# Designing an antibody Fv against an ArsR family regulator

An arginine on a loop stands out in a binding site otherwise built largely from helices and strands. The target is an ArsR family transcriptional regulator from the TACK group of archaea, and the binder is an antibody Fv.

Target sequence: MEVEKVASALNSELRREILKVLAGEPETALGVLNKLKERGIKVRYRETVYRALEKLVEANLVEKFYKRGRGICYGLLVNHILLRIDEEKISIEGKKRIHSRSPVR

Starting design: VH: EVQLVQSGAEVKKPGSSVKVSCKASGYTFTDYDMHWVRQAPGQGLEWIGYIDPEEGDTKYAQKFQGRVTLTSDKSTSTAYMELSSLRSEDTAVYYCARFDSRRINFDVWGQGTTVTVSS VL: DIQMTQSPSSLSASVGDRVTITCRASEHVYSVVSWYQQKPGKVPKLLIYNANKLQEGVPSRFSGSGSGTDFTLTISSLQPEDVATYYCQHFYREPFTFGQGTRLEIK

Predicted starting complex, target first:
């Protein structure tokens, strides 16, 4: 994962809210739009949600796939992020942990 | 190595049927939809339809609805395309192609089967 | 059905030239577009997927761009082995239609 892309992707209220929607289940861009509206998030257009989703894909936080009967869907690729800081570099690693009883974060 | 190997060339008369096979190897056959595409001589690529080899679900382009039947056999990892009521304009190379639903592309193609329809 | 229209239908260029081929979708297909290369007598080969992702084993002189309805395949420095017909294809919804093709030749 690239630190700059992850940092840029997370530096948006809209994209953070989208990640929370996707934490429940994979969704189409329209499904995400509808769930954001249900949660009181101000967004009018599917195109706005689509562009936000694509930025999350570029950061390797979200994956895109085709599902018959639904079309293009988005799902979380990771739900845990580890940031390492040392004298030579900063690095980032993502993992997907399902239903942990001992939260890490 | 992922491969799709198709049956050999066919010469058919108008009004008859052809059945082309596509044998998959090197991957789990039922994990990927199989699509069929054709190319008439000197022409572009034309999407025909797909089959889900796990559940048997199919979808066909409207142009082929009623004339094409896609089937598969899990035990031999083989997909089949049957085209009936053949006409001279069905002369083409017929390809099978594997659909990668995660990358959203046709990543592996069969070598093609030439079907010639002539009287 | 979504129609994919390529431009130009054919072109000739010299070795080393920058070559650009365009593809327009009749409806918004977001970024789910692939580009294929088909050399004479050969099967199509995937070059680019999701508009701008380079397939494994494809030379880096190939690149793709675009979103929505307008897409571009670029060859940064044309090589003799790039003589082929190039096709775009969308995957937004079935049928997954192809562009009509662009035939590329060396002058």
């Amino acid at each position: 994962m690239e630190v700059e892309k992850v940092a840029s992707a997370l530096n948006s209220e809209l994209r953070r809210e989208i990640l929370k929607v996707l934490a429940g289940e994979p969704e189409t861009a329209l499904g995400v739009l509808n769930k954001l509206k249900e949660r009181g998030i101000k967004v009018r257009y599917r195109e706005t949600v689509y562009r936000a989703l694509e930025k999350l894909v570029e950061a390797n936080l979200v994956e895109k796939f085709y599902k018959r009967g639904r079309g293009i869907c988005y799902g979380l690729l990771v739900n845990h992020i580890l940031l390492r800081i040392d004298e030579e570099k900063i690095s980032i690693e993502g993992k997907k942990r399902i239903h942990s009883r001992s939260p890490v974060r | 190595e992922v491969q799709l190997v198709q049956s050999g060339a066919e010469v058919k008369k108008p009004g008859s049927s052809v059945k082309v096979s596509c044998k998959a190897s090197g991957y789990t056959f039922t994990d990927y939809d199989m699509h069929w595409v054709r190319q008439a001589p000197g022409q572009g690529l034309e999407w025909i339809g797909y089959i889900d080899p796990e559940e048997g679900d199919t979808k066909y382009a409207q142009k082929f609805q009623g004339r094409v039947t896609l089937t598969s056999d899990k035990s031999t990892s083989t997909a089949y395309m049957e085209l009936s009521s053949l006409r001279s304009e069905d002369t083409a190379v017929y390809y099978c192609a594997r659909f990668d639903s995660r990358r959203i592309n046709f990543d592996v193609w069969g070598q093609g089967t030439t079907v010639t329809v002539s009287s | 059905d979504i129609q994919m229209t390529q431009s130009p239908s054919s072109l000739s260029a010299s070795v080393g030239d920058r070559v650009t081929i365009t593809c327009r979708a009749s409806e918004h297909v977001y970024s789910v577009v692939s580009w294929y290369q088909q050399k004479p007598g050969k099967v199509p080969k995937l070059l680019i997927y999701n508009a701008n992702k380079l397939q494994e084993g494809v030379p880096s002189r190939f690149s793709g761009s675009g979103s929505g309805t307008d897409f571009t395949l670029t060859i940064s420095s044309l090589q003799p082995e790039d003589v082929a017909t190039y096709y775009c294809q969308h995957f937004y919804r079935e049928p997954f239609t192809f562009g009509q093709g662009t035939r590329l030749e060396i002058k």

Residues are numbered sequentially along each chain, without an antibody numbering scheme. All structures and outcomes here are computed, and none is measured.

At the start, heavy-chain Asp33, Tyr50 and Asp52 surround that arginine, target Arg68. Heavy-chain Phe99 and light-chain Phe96 rest against target Tyr66, while CDR-L1 meets the helical target residues Glu47 and Tyr50. Each candidate is built from and compared with the reference, the best design so far.

## Heavy-chain D33N

Heavy-chain D33N is predicted to be harmful. Asp33 in CDR-H1 forms a salt bridge with target Arg68, and asparagine keeps its size but drops its charge. Losing that attraction is a plausible cause, although the candidate cannot be placed reliably on the target.

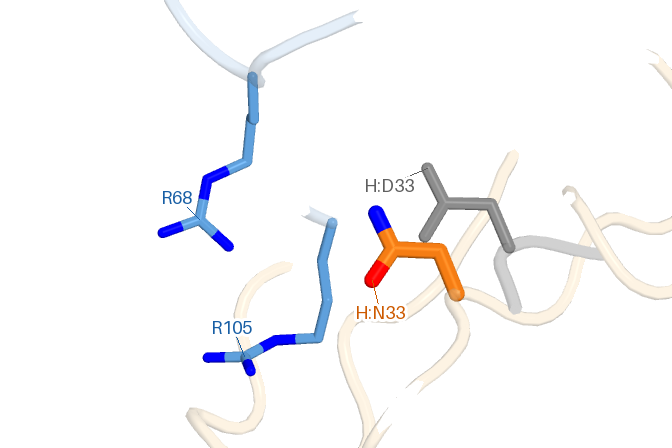
Heavy-chain D33N, with the old side chain in gray, the new one in orange, and target Arg68 and Arg105 in blue. Each close-up shows one of several predicted models, with close polar atoms joined by dashes; the text follows the consensus of the predictions, so the two can differ.

## Light-chain Y30T

With light-chain Y30T, predicted binding is essentially unchanged, and the reference stays. Threonine at this CDR-L1 position lies against target Tyr50, as tyrosine does, which suggests that the contact needs no aromatic ring.

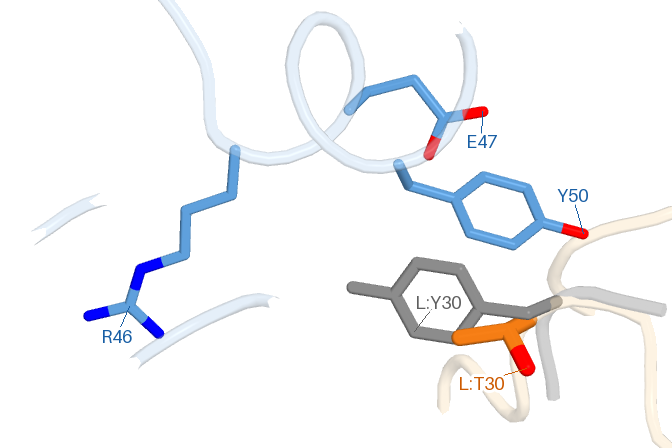
Light-chain Y30T beside target Arg46, Glu47 and Tyr50.

## Heavy-chain D33L/Y50K and light-chain S31A/V32M

Combining heavy-chain D33L/Y50K with light-chain S31A/V32M greatly reduces predicted binding. In the reference, both heavy-chain residues engage target Arg68, light-chain Ser31 hydrogen-bonds to target Tyr50 and Lys64, and light-chain Val32 touches target Ile72.

The candidate has no dependable modelled pose. Removing an acid and adding a lysine near an arginine looks unfavorable, but no single substitution can be blamed.

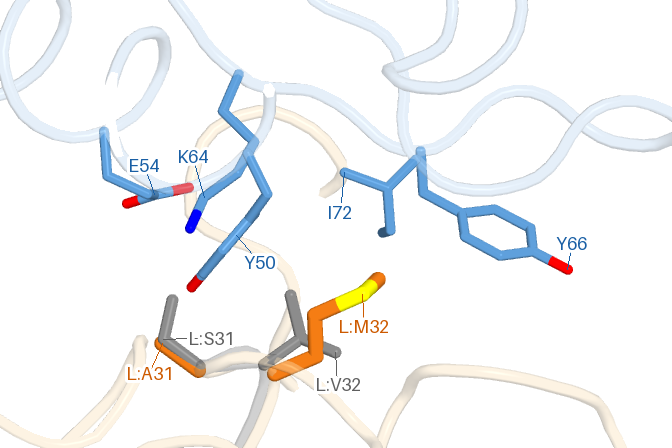
Light-chain S31A/V32M laid onto the reference pose, with target Tyr50, Glu54, Lys64, Tyr66 and Ile72.

## Heavy-chain Y50F/R102F and light-chain Y30G/F96V

The candidate carrying heavy-chain Y50F/R102F and light-chain Y30G/F96V underperforms severely in silico. Beforehand, heavy-chain Tyr50 rests on target Arg68, and heavy-chain Arg102 grazes target Lys64 and Phe65. The light-chain substitutions remove rings that meet target Tyr50 and Tyr66. Lost packing may matter, but the new pose is uncertain and the effects cannot be separated.

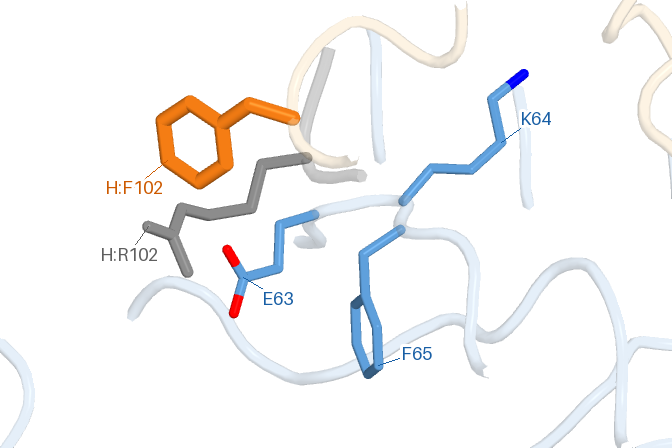
Heavy-chain R102F near target Glu63, Lys64 and Phe65.

## Light-chain F96I

On its own, light-chain F96I is predicted to be very harmful. Phe96 in CDR-L3 sits against target Tyr66, and with isoleucine no trustworthy pose emerges. Both side chains are hydrophobic, so the ring's reach and flat face probably matter.

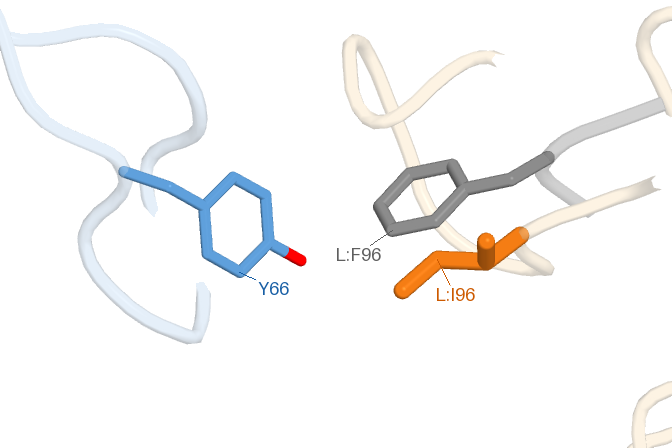
Light-chain F96I next to target Tyr66.

## Heavy-chain D52L

Predicted binding is reduced by heavy-chain D52L. Asp52 in CDR-H2 both packs against target Arg68 and forms a salt bridge with it, whereas leucine keeps only the packing. A wholly nonpolar side chain seems a poor neighbor for this charged group.

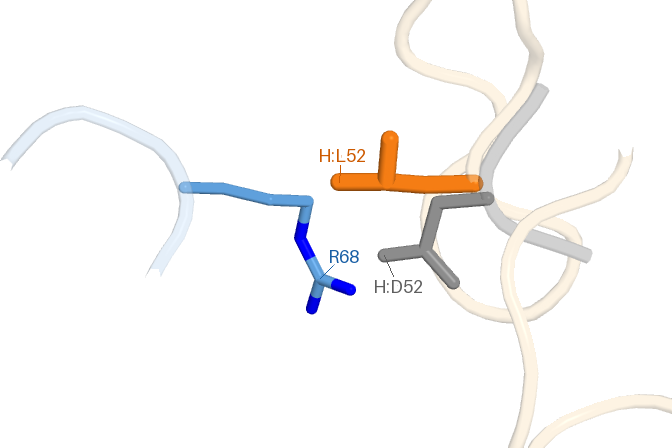
Heavy-chain D52L beside target Arg68.

## Light-chain N50D

Light-chain N50D is predicted to be helpful and is carried forward in a new reference. Asn50 in CDR-L2 only brushes target Lys64, while aspartate forms a salt bridge with it.

That gain apparently outweighs several costs. The new acid lies near the like charge of target Glu54, light-chain Ser31 loses a hydrogen bond to target Tyr50, and light-chain Lys53 loses its salt bridge to target Glu58.

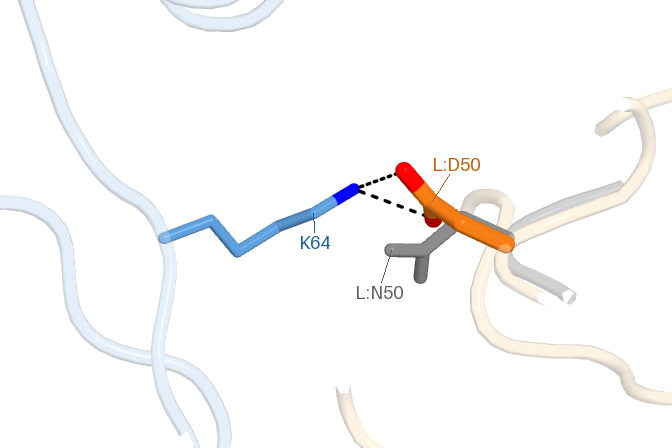
Light-chain N50D beside target Lys64.

## Heavy-chain S101G

Heavy-chain S101G underperforms in silico. This CDR-H3 position keeps its backbone hydrogen bond with target Tyr66, but glycine gives up serine's packing against target Tyr66 and Val104. That loss, perhaps with added loop flexibility, seems to exceed the packing gained elsewhere.

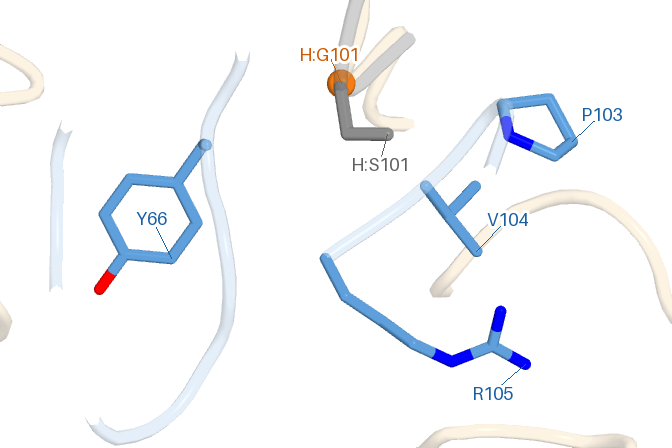
Heavy-chain S101G with target Tyr66, Pro103, Val104 and Arg105.

## Heavy-chain E54I

Heavy-chain E54I is predicted to be harmless, but is not kept. Glu54 in CDR-H2 hardly reaches target Arg105, whereas isoleucine packs against it. That arginine ends the target chain and may be too mobile for the contact to count for much.

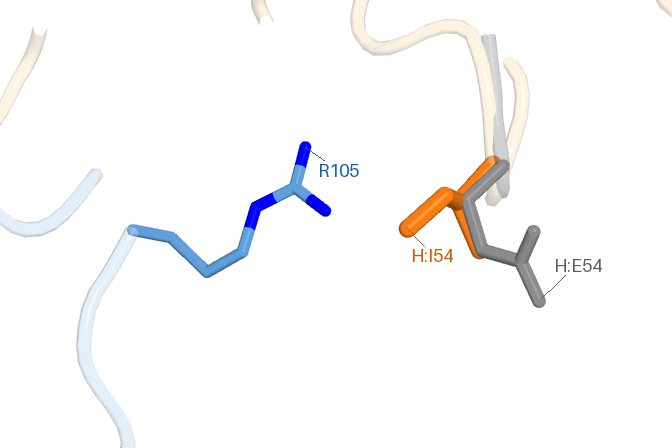
Heavy-chain E54I near target Arg105.

## Heavy-chain T30S/Y50F/I104V and light-chain Y30R

Predicted binding falls sharply with heavy-chain T30S/Y50F/I104V plus light-chain Y30R. In the heavy chain, position 30 loses a backbone hydrogen bond to target Arg105, and Phe50 still meets target Arg68. Packing by heavy-chain position 104 shifts from target Lys64 and Phe65 to Tyr66 and Ile72.

Light-chain Arg30 stays against target Tyr50 but replaces a hydrogen bond to target Arg46 with a nearby positive charge. Repulsion may contribute, though this candidate does not isolate it.

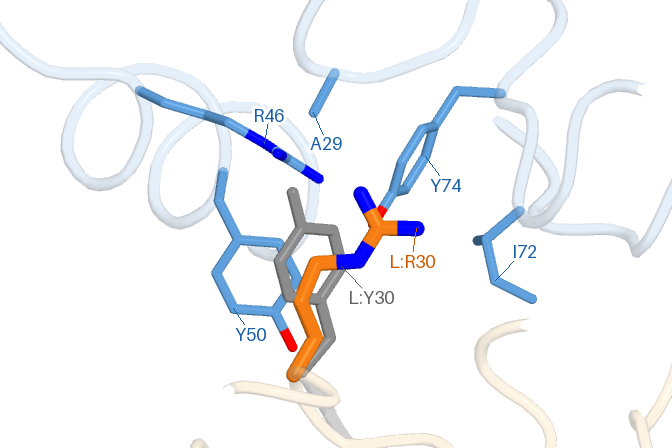
Light-chain Y30R among target Ala29, Arg46, Tyr50, Ile72 and Tyr74.

## Light-chain Y30E

Light-chain Y30E outperforms the reference in silico and replaces it. Glutamate preserves the packing against target Tyr50, exchanges the hydrogen bond to target Arg46 for a salt bridge, and adds a hydrogen bond to target Tyr74. Heavy-chain Ile104 also gains contact with target Ile72. As with threonine, the ring seems dispensable, and the new polar partners probably explain the benefit.

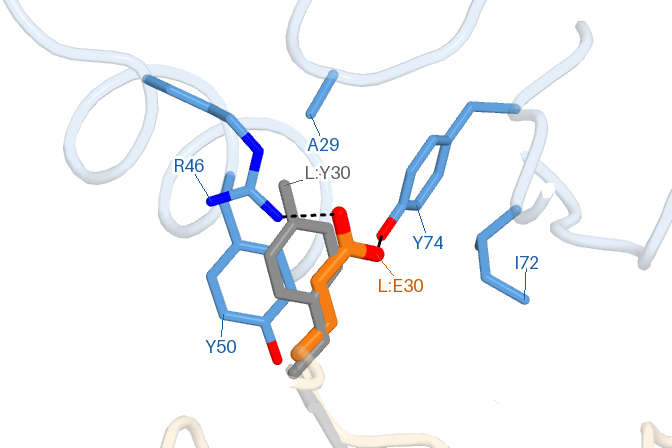
Light-chain Y30E among target Ala29, Arg46, Tyr50, Ile72 and Tyr74.

## Heavy-chain D52Q/E55K/S101E and light-chain F91L

Together, heavy-chain D52Q/E55K/S101E and light-chain F91L improve predicted binding, and all enter the reference. Heavy-chain Gln52 still lies against target Arg68 but lacks aspartate's salt bridges to Arg68 and Arg105. Heavy-chain Glu101 forms its own salt bridge to target Arg68, giving up packing against target Tyr66 while keeping the backbone hydrogen bond.

Heavy-chain position 55 has no stable target contact before or after, and light-chain position 91 only skims target Tyr66 and Ile72. Elsewhere, heavy-chain Asp33 gains packing with target Arg68 and light-chain Tyr92 with target Ile72, while other contacts disappear, including the bridge from heavy-chain Asp57 to target Arg68. The credit belongs to the set as a whole.

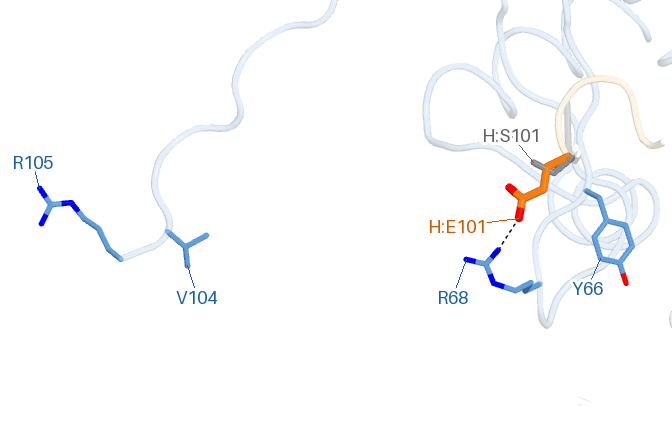
Heavy-chain S101E with target Tyr66, Arg68, Val104 and Arg105.

## Heavy-chain Q52E

Heavy-chain Q52E leaves predicted binding about the same, so glutamine stays. Both residues pack against target Arg68, and the restored charge yields no salt bridge. Taken with the leucine result, this suggests that polarity suits the position, with charge optional in the present background.

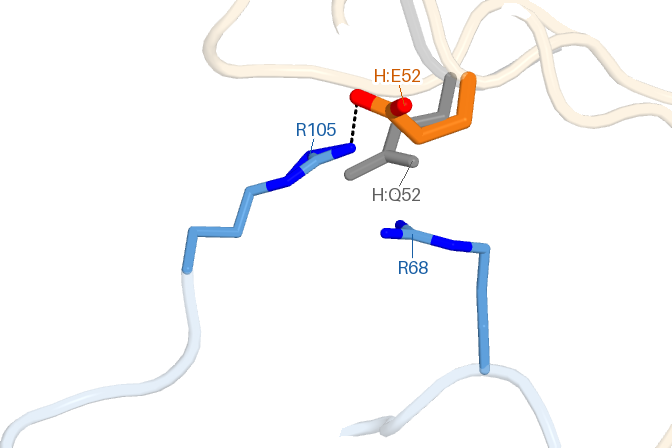
Heavy-chain Q52E near target Arg68 and Arg105.

## Light-chain S31D

Light-chain S31D is predicted to be harmful. Aspartate retains the backbone hydrogen bond to target Tyr50 and turns serine's hydrogen bond with target Lys64 into a salt bridge, but it also sits near target Glu54. With light-chain Asp50 already paired to that lysine, another acid may add more repulsion than attraction.

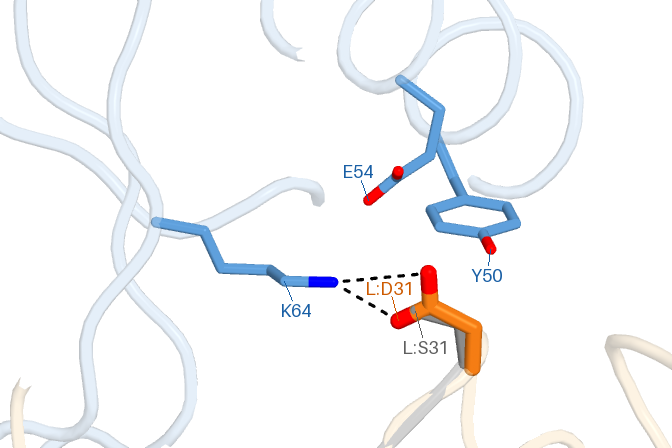
Light-chain S31D with target Tyr50, Glu54 and Lys64.

## Heavy-chain E101S

The reversion heavy-chain E101S is predicted to be harmless, and the reference keeps glutamate. Serine loses the salt bridge to target Arg68 but recovers packing against target Tyr66, and the backbone hydrogen bond persists. The trade appears even, so this bridge alone is unlikely to explain the earlier combined gain.

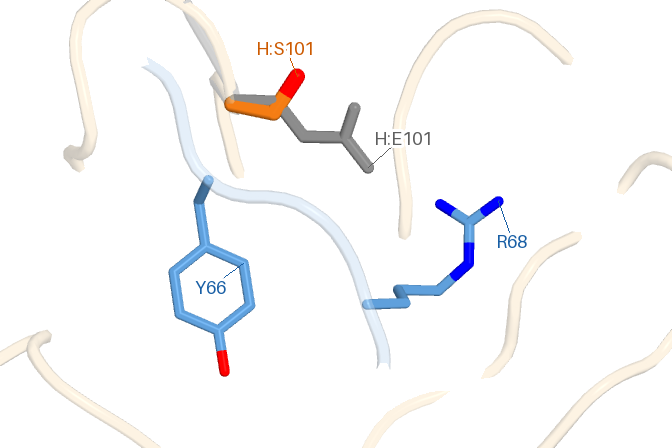
Heavy-chain E101S beside target Tyr66 and Arg68.

## Light-chain F96I in the updated reference

In this background, light-chain F96I again greatly reduces predicted binding. Isoleucine makes no lasting target contact where phenylalanine meets target Tyr66, and light-chain Tyr92 loses its packing against target Ile72. A new backbone hydrogen bond between light-chain Glu94 and target Tyr66 evidently does not compensate. The same result in two backgrounds strengthens the case for the ring.

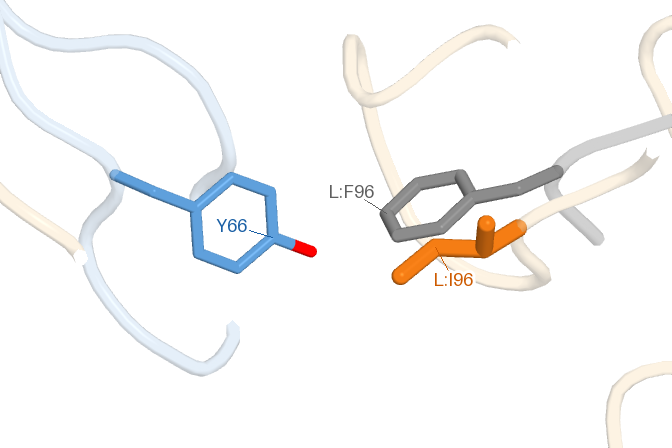
Light-chain F96I with target Tyr66.

## The final design

The best design carries heavy-chain D52Q/E55K/S101E and light-chain Y30E/N50D/F91L. Its predicted binding is far better than that of the starting design, and its interface is modelled with confidence.

Final sequence: VH: EVQLVQSGAEVKKPGSSVKVSCKASGYTFTDYDMHWVRQAPGQGLEWIGYIQPEKGDTKYAQKFQGRVTLTSDKSTSTAYMELSSLRSEDTAVYYCARFDERRINFDVWGQGTTVTVSS VL: DIQMTQSPSSLSASVGDRVTITCRASEHVESVVSWYQQKPGKVPKLLIYDANKLQEGVPSRFSGSGSGTDFTLTISSLQPEDVATYYCQHLYREPFTFGQGTRLEIK

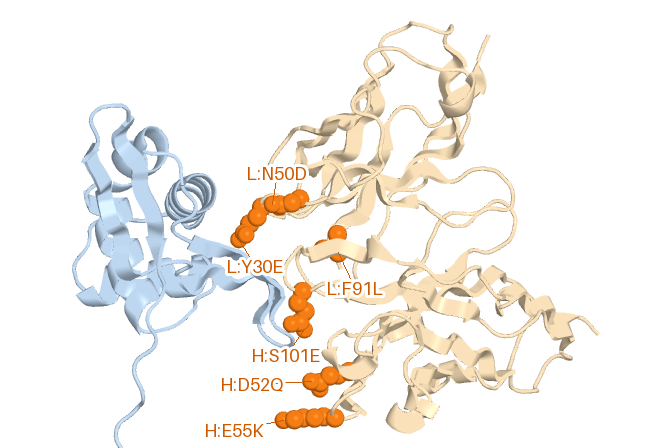
The whole final complex, with the target in pale blue, the binder in pale orange, and side chains that differ from the start as orange spheres.

## What this target wants from a binder

Around target Tyr66, the predictions favor an aromatic ring at light-chain position 96, and serine or glutamate over glycine at heavy-chain position 101. Heavy-chain Phe99 and Ile104 add packing there, though neither is varied alone.

At target Arg68, they favor an acid at heavy-chain position 33 and a polar residue at heavy-chain position 52. In the light chain, they favor glutamate at position 30, facing target Arg46, and aspartate at position 50, facing target Lys64, with a neutral serine at position 31.

The predictions argue against replacing light-chain Phe96 with a branched aliphatic residue, neutralizing heavy-chain Asp33 or crowding another acid near target Glu54. Less certainly, they discourage positive charges beside target Arg46 and Arg68. A new salt bridge is best judged together with the charges around it and the contacts it displaces.